# Reshaping a nanobody against a molybdopterin-binding protein

The starting design is a 124-residue nanobody (VHH) with no reliably predicted position on its target, a molybdopterin-binding protein from Pseudomonadota. Every structure and binding outcome here comes from computational prediction, and none from an assay.

Target sequence: MKLSARNVIAGKVVAVTKGVTTAHVKIEIASGRLITSSITNEAVDDLDLKVGDDVSAIIKSSDVLIGKE

Starting design: QVQLQESGGGLVQAGESLRLSCAASGGTSSLYLMGWFRQAPGKEREFVASIKVSDGSSYAMDFVKGRFTISRDNSKNTLYLQMNSLKPEDTAVYYCAALSPSRADEFFTEWEYWGQGTQVTVSS

Predicted complex (target, then binder):
Amino acid sequence: MKLSARNVIAGKVVAVTKGVTTAHVKIEIASGRLITSSITNEAVDDLDLKVGDDVSAIIKSSDVLIGKE
Amino acid sequence: QVQLQESGGGLVQAGESLRLSCAASGGTSSLYLMGWFRQAPGKEREFVASIKVSDGSSYAMDFVKGRFTISRDNSKNTLYLQMNSLKPEDTAVYYCAALSPSRADEFFTEWEYWGQGTQVTVSS
Repeated sequence: MKLSARNVIAGKVVAVTKGVTTAHVKIEIASGRLITSSITNEAVDDLDLKVGDDVSAIIKSSDVLIGKE
Repeated sequence: QVQLQESGGGLVQAGESLRLSCAASGGTSSLYLMGWFRQAPGKEREFVASIKVSDGSSYAMDFVKGRFTISRDNSKNTLYLQMNSLKPEDTAVYYCAALSPSRADEFFTEWEYWGQGTQVTVSS
């Protein structure tokens, strides 16, 4: 699969927590660094996401803002 | 403030087993995730295994899968790493780490609490 998104970060699922309609999927991406994705419970089920799965965090470049002190 | 203290490291022969312990203290705070990391000389610290405190779901990285098992004793507030079939490449300082529930929903975070480490040396 080829994607137009410029930021594709490989990781492992370390936690999946479903809420009412939305789930938080926490991904270990590098030595001690974690990303949380907020997706629908349906998306979790459609992808059959489980702890230990190899996944990618996919981030469109335009969603990355730069702040400077 | 959560404090983590590792123990159980030492010198063992290849093929032997060792169990690491990590005692968590610092009042009555609950934790969201606990895990083990290791750092060999000249290498970056690497993730080994994690456990979600609320339901015990766990994962160990492929390079230790089938050999290492992470577990937790709720009554003692203690995290364990059972290390079987040890190899010389498992030689490292092993660190316990934890993340509080207040960090569970953050888009980007780092593991919040770290122990001082315990040395594991596997000789051939």

Residues are numbered sequentially along each chain, without an antibody numbering scheme. Every substitution is in the binder, and each mutant is built from and compared with the incumbent, the best design so far.

## Mutant 1

Binder Phe107 lies in CDR3 and has no assignable target partner in the starting design. What does p.Phe107His do?

Result: The modelled interaction gets weaker, and phenylalanine stays. Histidine is smaller and more polar, but neither design docks reliably, so contacts cannot explain the loss.

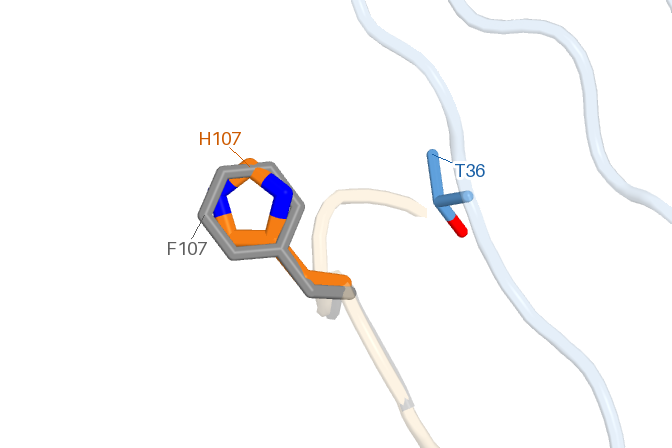
The p.Phe107His site, with the old side chain in gray, the new one in orange and target Thr36 in blue. Here and below, any dashes link polar atoms that lie close in one sampled model; some don't hold up in repeat predictions, and the text doesn't count them.

## Mutant 2

In CDR2, p.Lys52Glu reverses the charge of a residue whose contacts are uncertain. How does the prediction respond?

Result: The modelled interaction is about the same. The nanobody's placement remains unresolved, which limits what this says about charge, and lysine is retained.

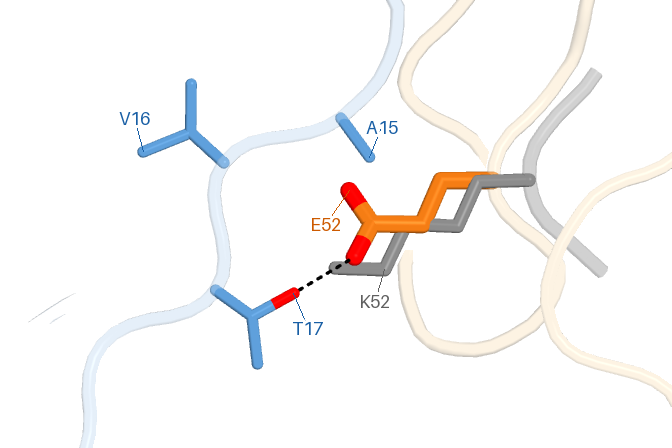
The p.Lys52Glu site with target Ala15, Val16 and Thr17.

## Mutant 3

Binder Asp105, in CDR3, has no dependable contacts to inspect. What follows when p.Asp105Asn removes its charge while keeping its shape?

Result: Little changes in the modelled interaction. The amide brings no definite docking position, and the starting design remains the incumbent.

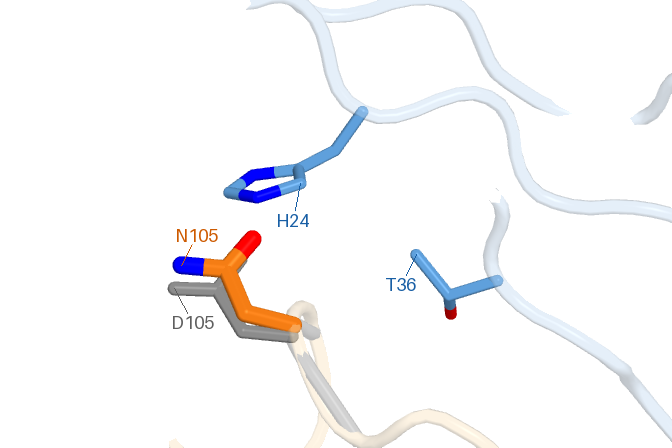
The p.Asp105Asn site with target His24 and Thr36.

## Mutant 4

The substitution p.Trp111Lys trades a large CDR3 ring, its partners unresolved, for a flexible, positively charged chain. Which way does the prediction move?

Result: It moves toward a weaker modelled interaction, so tryptophan stays. Losing aromatic surface may matter, although the mutant offers no trustworthy contacts to confirm it.

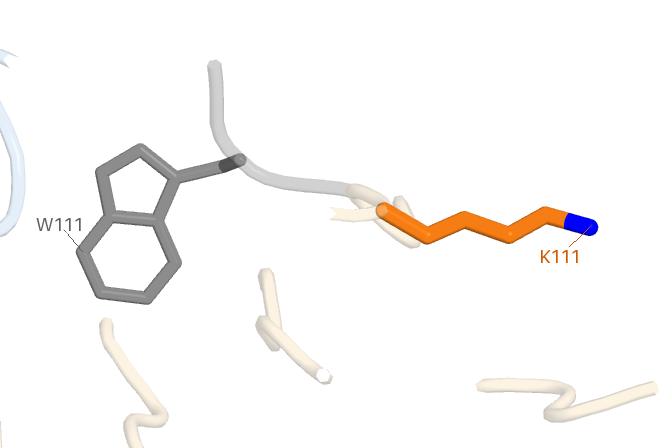
The p.Trp111Lys site, with the old binder superimposed on the new pose.

## Mutant 5

This mutant combines p.Tyr32Arg in CDR1 with p.Ser58Asp and p.Tyr59Lys in CDR2. None of the old residues has an established partner. What do these added charges do?

Result: Together they weaken the modelled interaction, and all are discarded. The binder still lacks a settled position, and no single substitution can be blamed.

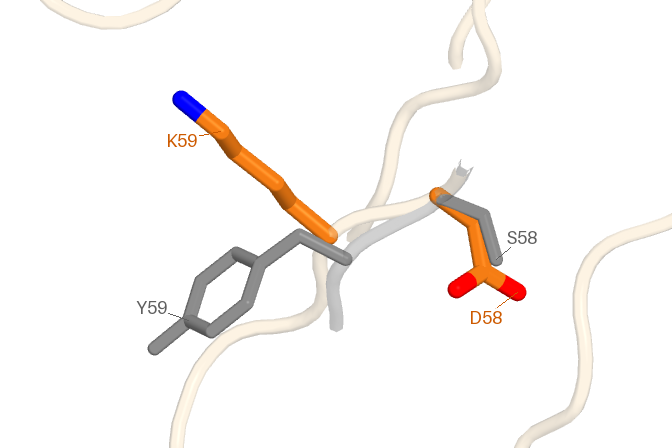
The p.Tyr59Lys and p.Ser58Asp sites, with the old binder superimposed on the new pose.

## Mutant 6

Binder Ser58, in CDR2, has no clear target contact. What happens when p.Ser58Gln lengthens this polar side chain?

Result: The modelled interaction holds roughly level. Docking remains uncertain, and glutamine is not carried forward.

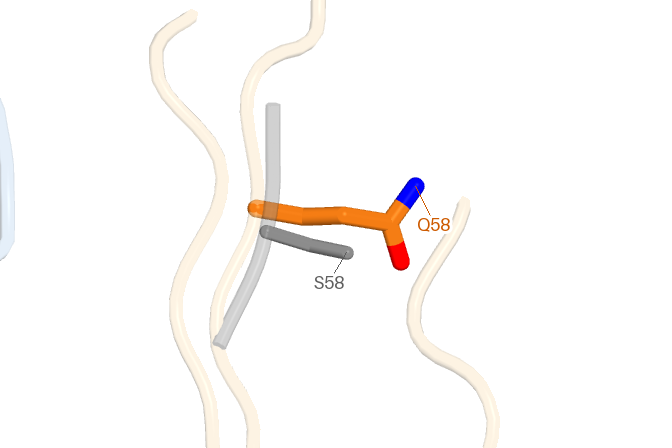
A close view of p.Ser58Gln.

## Mutant 7

Binder Tyr59, in CDR2, likewise has no defined partner. What comes of p.Tyr59Thr, which replaces its ring with a short, branched side chain?

Result: The modelled interaction gets far stronger, and this mutant becomes the incumbent. The nanobody now has a well-defined position, with Thr59 nestled against target Lys12, Val51 and Gly52. A likely reading is that threonine fits a space too tight for tyrosine, letting the surrounding surfaces meet.

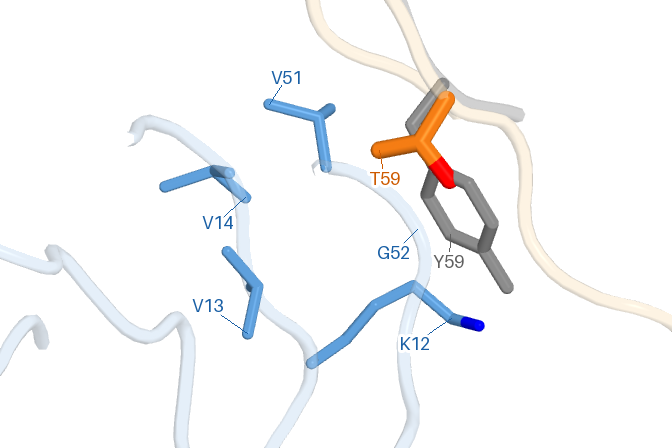
The p.Tyr59Thr site with target Lys12, Val13, Val14, Val51 and Gly52.

## Mutant 8

Binder Glu110, in CDR3, forms a salt bridge with target Arg33. What is the effect of p.Glu110Gln?

Result: A weaker modelled interaction follows, so glutamate is kept. Gln110 only grazes target Gly32, Arg33 and Leu34. Because glutamine is nearly the same size as glutamate, the lost charge pairing is the probable cause.

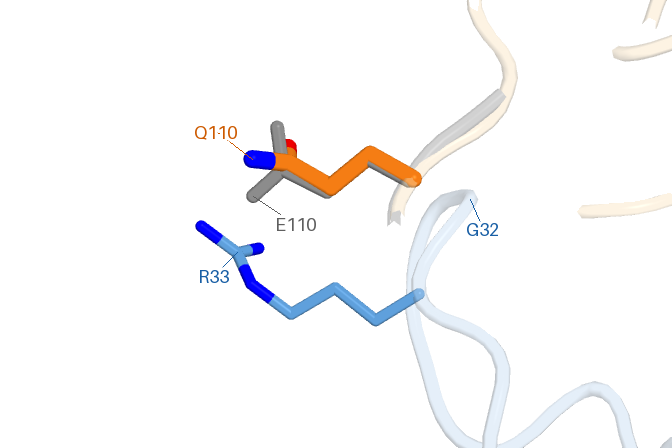
The p.Glu110Gln site with target Gly32 and Arg33.

## Mutant 9

In CDR2, binder Lys52 hydrogen-bonds to target Thr17 and the Val16 backbone, while binder Thr59 rests against target Lys12, Val51 and Gly52. In CDR3, Trp111 covers target Gly32 and Leu34, hydrogen-bonds to Glu28 and pairs backbones with Gly32. How do p.Lys52Ser, p.Thr59Tyr and p.Trp111Phe act together?

Result: The modelled interaction becomes far weaker, and the incumbent stands. The mutant no longer docks reliably. Restoring Tyr59 is a plausible cause, given mutant 7, but the shorter serine and smaller ring could also contribute.

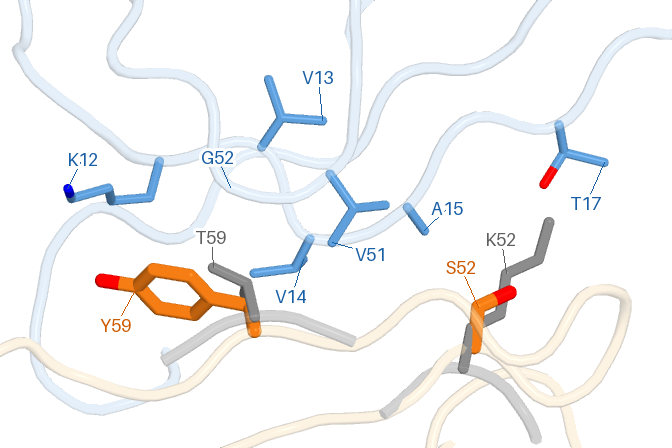
The p.Thr59Tyr and p.Lys52Ser sites with target residues including Lys12, Ala15, Thr17, Val51 and Gly52.

## Mutant 10

Binder Thr59 contacts target Lys12, Val51 and Gly52. What does p.Thr59Ile do by keeping the branch, removing the hydroxyl and adding hydrocarbon?

Result: Isoleucine weakens the modelled interaction, and threonine remains. Ile59 keeps the same partners and also reaches target Val14, so the contacts alone do not explain the decline. Taken with tyrosine, it suggests that this position prefers a small side chain, perhaps also a polar one.

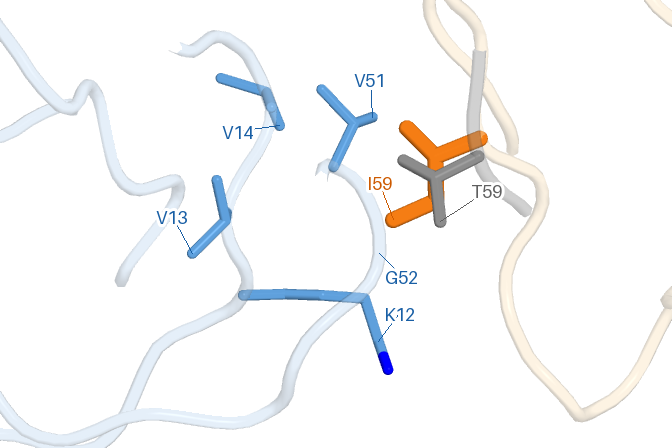
The p.Thr59Ile site with target Lys12, Val13, Val14, Val51 and Gly52.

## Mutant 11

Binder Ser54, in CDR2, makes no persistent contact with the target. Does the negative charge of p.Ser54Asp change anything?

Result: The modelled interaction is essentially unchanged, and serine stays. Asp54 finds no lasting partner either. Nearby, binder Lys52 gains contact with target Ala15 but loses its hydrogen bond to the Val16 backbone, changes that may offset each other.

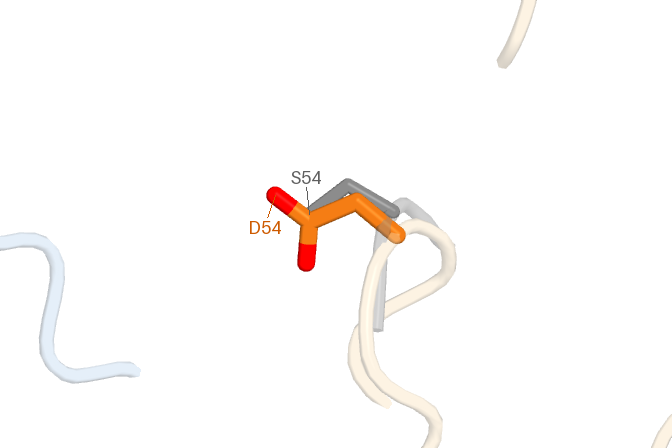
A close view of p.Ser54Asp.

## Mutant 12

Binder Trp111 lies against target Gly32 and Leu34, with a hydrogen bond to Glu28 and a backbone pairing with Gly32. How does the smaller ring of p.Trp111Tyr fare?

Result: The modelled interaction gets stronger, making this the new incumbent. Tyr111 preserves the packing and backbone pairing but gives up the bond to target Glu28. In the framework, Arg45 gains a hydrogen bond to the target Ser31 backbone, while binder Phe37 loses contact with target Glu28. Tyrosine may cover the same patch while letting the framework settle more favorably.

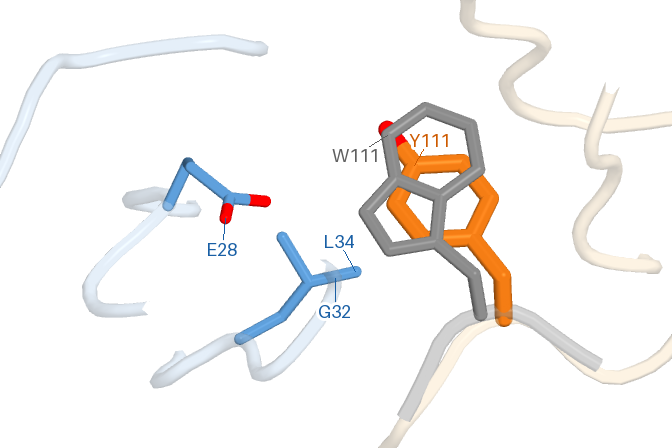
The p.Trp111Tyr site with target Glu28, Gly32 and Leu34.

## Mutant 13

In CDR3, the Ala104 backbone hydrogen-bonds to target Lys26. Binder Phe107 presses against target Ile35 and pairs backbones with Thr36, while binder Phe108 brushes target Ile29, Leu34 and Ile35. What follows from p.Ala104His, p.Phe107Thr and p.Phe108Leu together?

Result: The modelled interaction is much weaker, and none is kept. His104 and Thr107 retain the backbone bonds, but Thr107 loses the packing against target Ile35, and binder Leu108 only skims target Leu34 and Ile35. Elsewhere, binder Thr59 parts from target Lys12, and binder Asp105 loses its bond to target His24. New contacts from binder Phe37 to target Glu28 and binder Trp114 to target Gly32 do not compensate. Reduced hydrophobic cover over target Ile35 is a reasonable suspect, although no substitution is tested alone here.

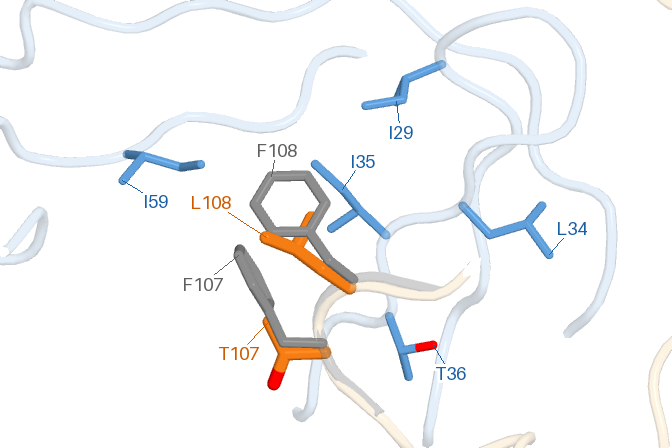
The p.Phe107Thr and p.Phe108Leu sites with target Ile29, Leu34, Ile35, Thr36 and Ile59.

## Mutant 14

Binder Ser58 makes glancing contact with target Val51. What happens when p.Ser58Phe places an aromatic ring at this CDR2 position?

Result: There is no appreciable shift in the modelled interaction, and serine is retained. Phe58 also just brushes the valine, suggesting a peripheral position where extra bulk is scarcely buried.

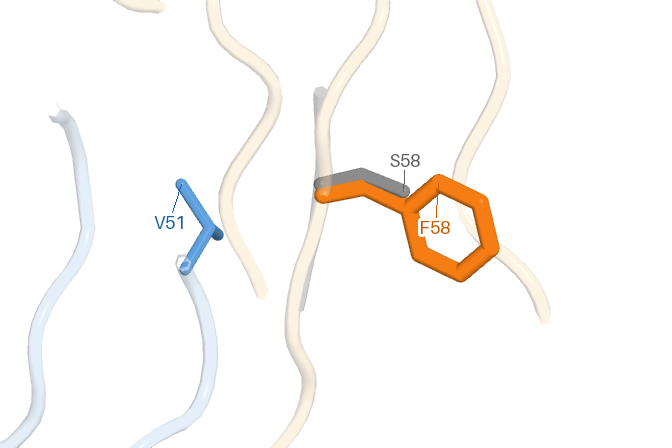
The p.Ser58Phe site with target Val51.

## Mutant 15

Binder Tyr111 covers target Gly32 and Leu34 and shares a backbone hydrogen bond with Gly32. What does p.Tyr111Ser do, keeping a hydroxyl without the ring?

Result: The modelled interaction weakens sharply, so tyrosine stays. The nanobody loses its defined placement. Serine could in principle make the same backbone bond, which suggests that ring packing helps hold this stretch of CDR3 in place.

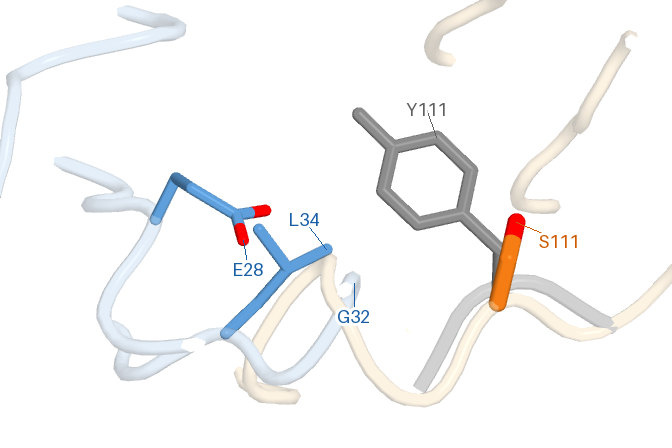
An overlay of p.Tyr111Ser with target Glu28, Gly32 and Leu34.

## Mutant 16

In CDR1, Tyr32 leans on target Lys26. In CDR2, Lys52 hydrogen-bonds to target Thr17 and the Val16 backbone, and binder Ser58 grazes target Val51. What is the combined effect of p.Tyr32Glu, p.Lys52Gln and p.Ser58Trp?

Result: A stronger modelled interaction emerges, and all three enter the incumbent. Gln52 keeps the hydrogen bonds and adds packing against target Ala15. Binder Glu32 lightly touches target Ala15, Thr17 and Lys26, while binder Trp58 only skims target Val51. In CDR3, Ser102 gains a hydrogen bond to target Lys26 as binder Ala104 loses its own, and binder Asp105 loses its bond and packing with target His24. A better fit at position 52 or a more negative surface near the target lysine may help, but the credit cannot be divided.

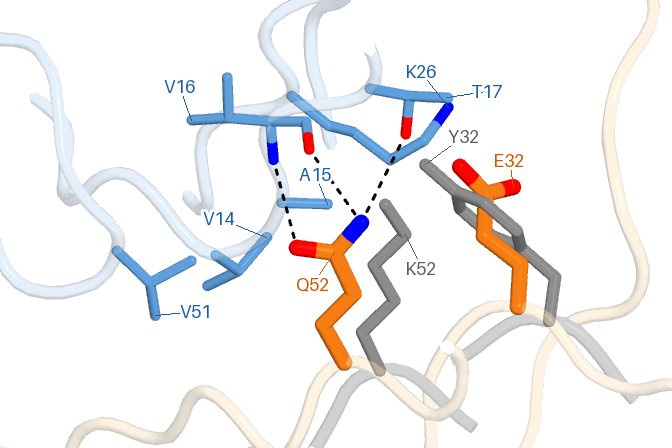
The p.Lys52Gln and p.Tyr32Glu sites with target Val14, Ala15, Val16, Thr17, Lys26 and Val51.

## Mutant 17

Binder Ser57, in CDR2, sits against target Val51. How does the long, charged side chain of p.Ser57Lys affect the design?

Result: The modelled interaction stays about where it is, and serine is kept. Lys57 contacts the same valine, so its added length and charge seem to be tolerated without contributing.

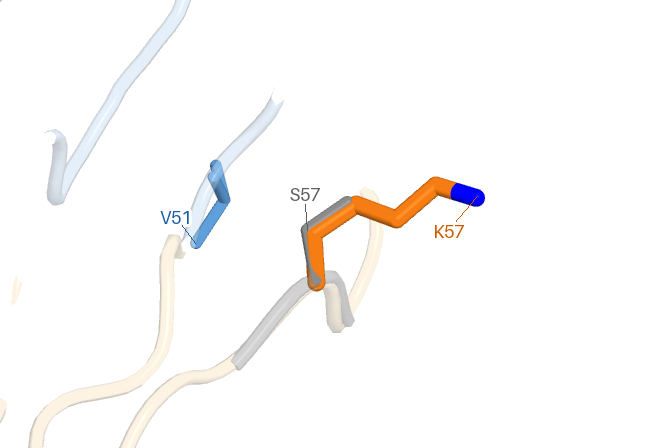
The p.Ser57Lys site with target Val51.

## Mutant 18

Binder Tyr111 rests on target Gly32 and Leu34 and pairs backbones with Gly32. What happens when p.Tyr111Asn introduces a compact amide?

Result: The modelled interaction gets far weaker, and the incumbent is unchanged. No dependable docking position remains. As with serine, a small polar group apparently cannot replace the ring's broad packing surface.

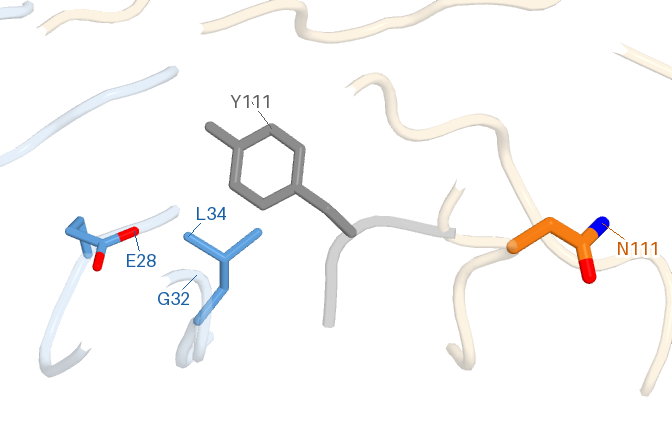
An overlay of p.Tyr111Asn with target Glu28, Gly32 and Leu34.

## The final design and what the target wants

The best design is mutant 16, which carries p.Tyr32Glu, p.Lys52Gln, p.Ser58Trp, p.Tyr59Thr and p.Trp111Tyr. Its modelled interaction is far stronger than that of the starting design, and its interface is confidently predicted.

Final design: QVQLQESGGGLVQAGESLRLSCAASGGTSSLELMGWFRQAPGKEREFVASIQVSDGSWTAMDFVKGRFTISRDNSKNTLYLQMNSLKPEDTAVYYCAALSPSRADEFFTEYEYWGQGTQVTVSS

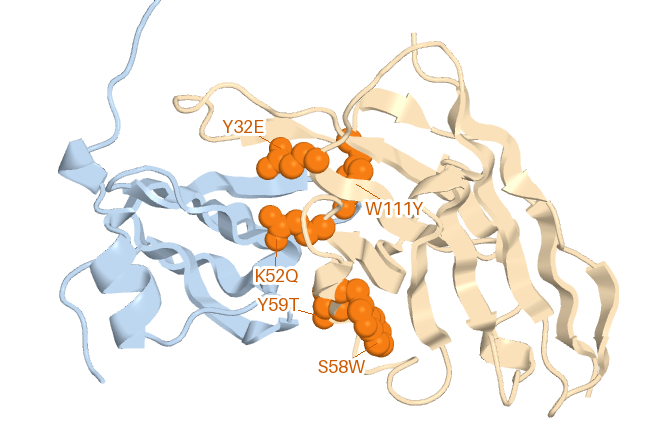
The final complex, with the target in pale blue, the binder in pale orange and side chains that differ from the start as orange spheres.

The predictions favor a CDR3 that runs backbone to backbone along a target strand and its adjoining loop, with binder Phe107, Thr109 and Tyr111 pairing with target Thr36, Leu34 and Gly32, respectively. Position 111 does best with a ring over target Gly32 and Leu34, tyrosine ahead of tryptophan. Phenylalanine appears to suit position 107, beside target Ile35 and Ile59. Glutamate is preferred to glutamine at 110, although in the final model it lies against target Arg33 without the earlier salt bridge.

In CDR2, the predictions favor a small threonine at 59 against target Lys12, Val51 and Gly52, the largest gain from any single substitution. A long hydrogen-bonding side chain appears to suit 52, facing target Ala15 to Thr17, though Gln52 is supported only in company with Glu32 and Trp58. Binder positions 54, 57 and 58 tolerate the single substitutions tried. The framework also takes part, with Phe37 and Arg45 at target Ser31, Phe47 at target Glu28 and Met61 at target Lys12, but its preferences are untested.

The predictions disfavor larger residues at binder position 59, nonaromatic polar residues at 111, removal of the charge at 110 and, less certainly, loss of hydrophobic bulk around 107.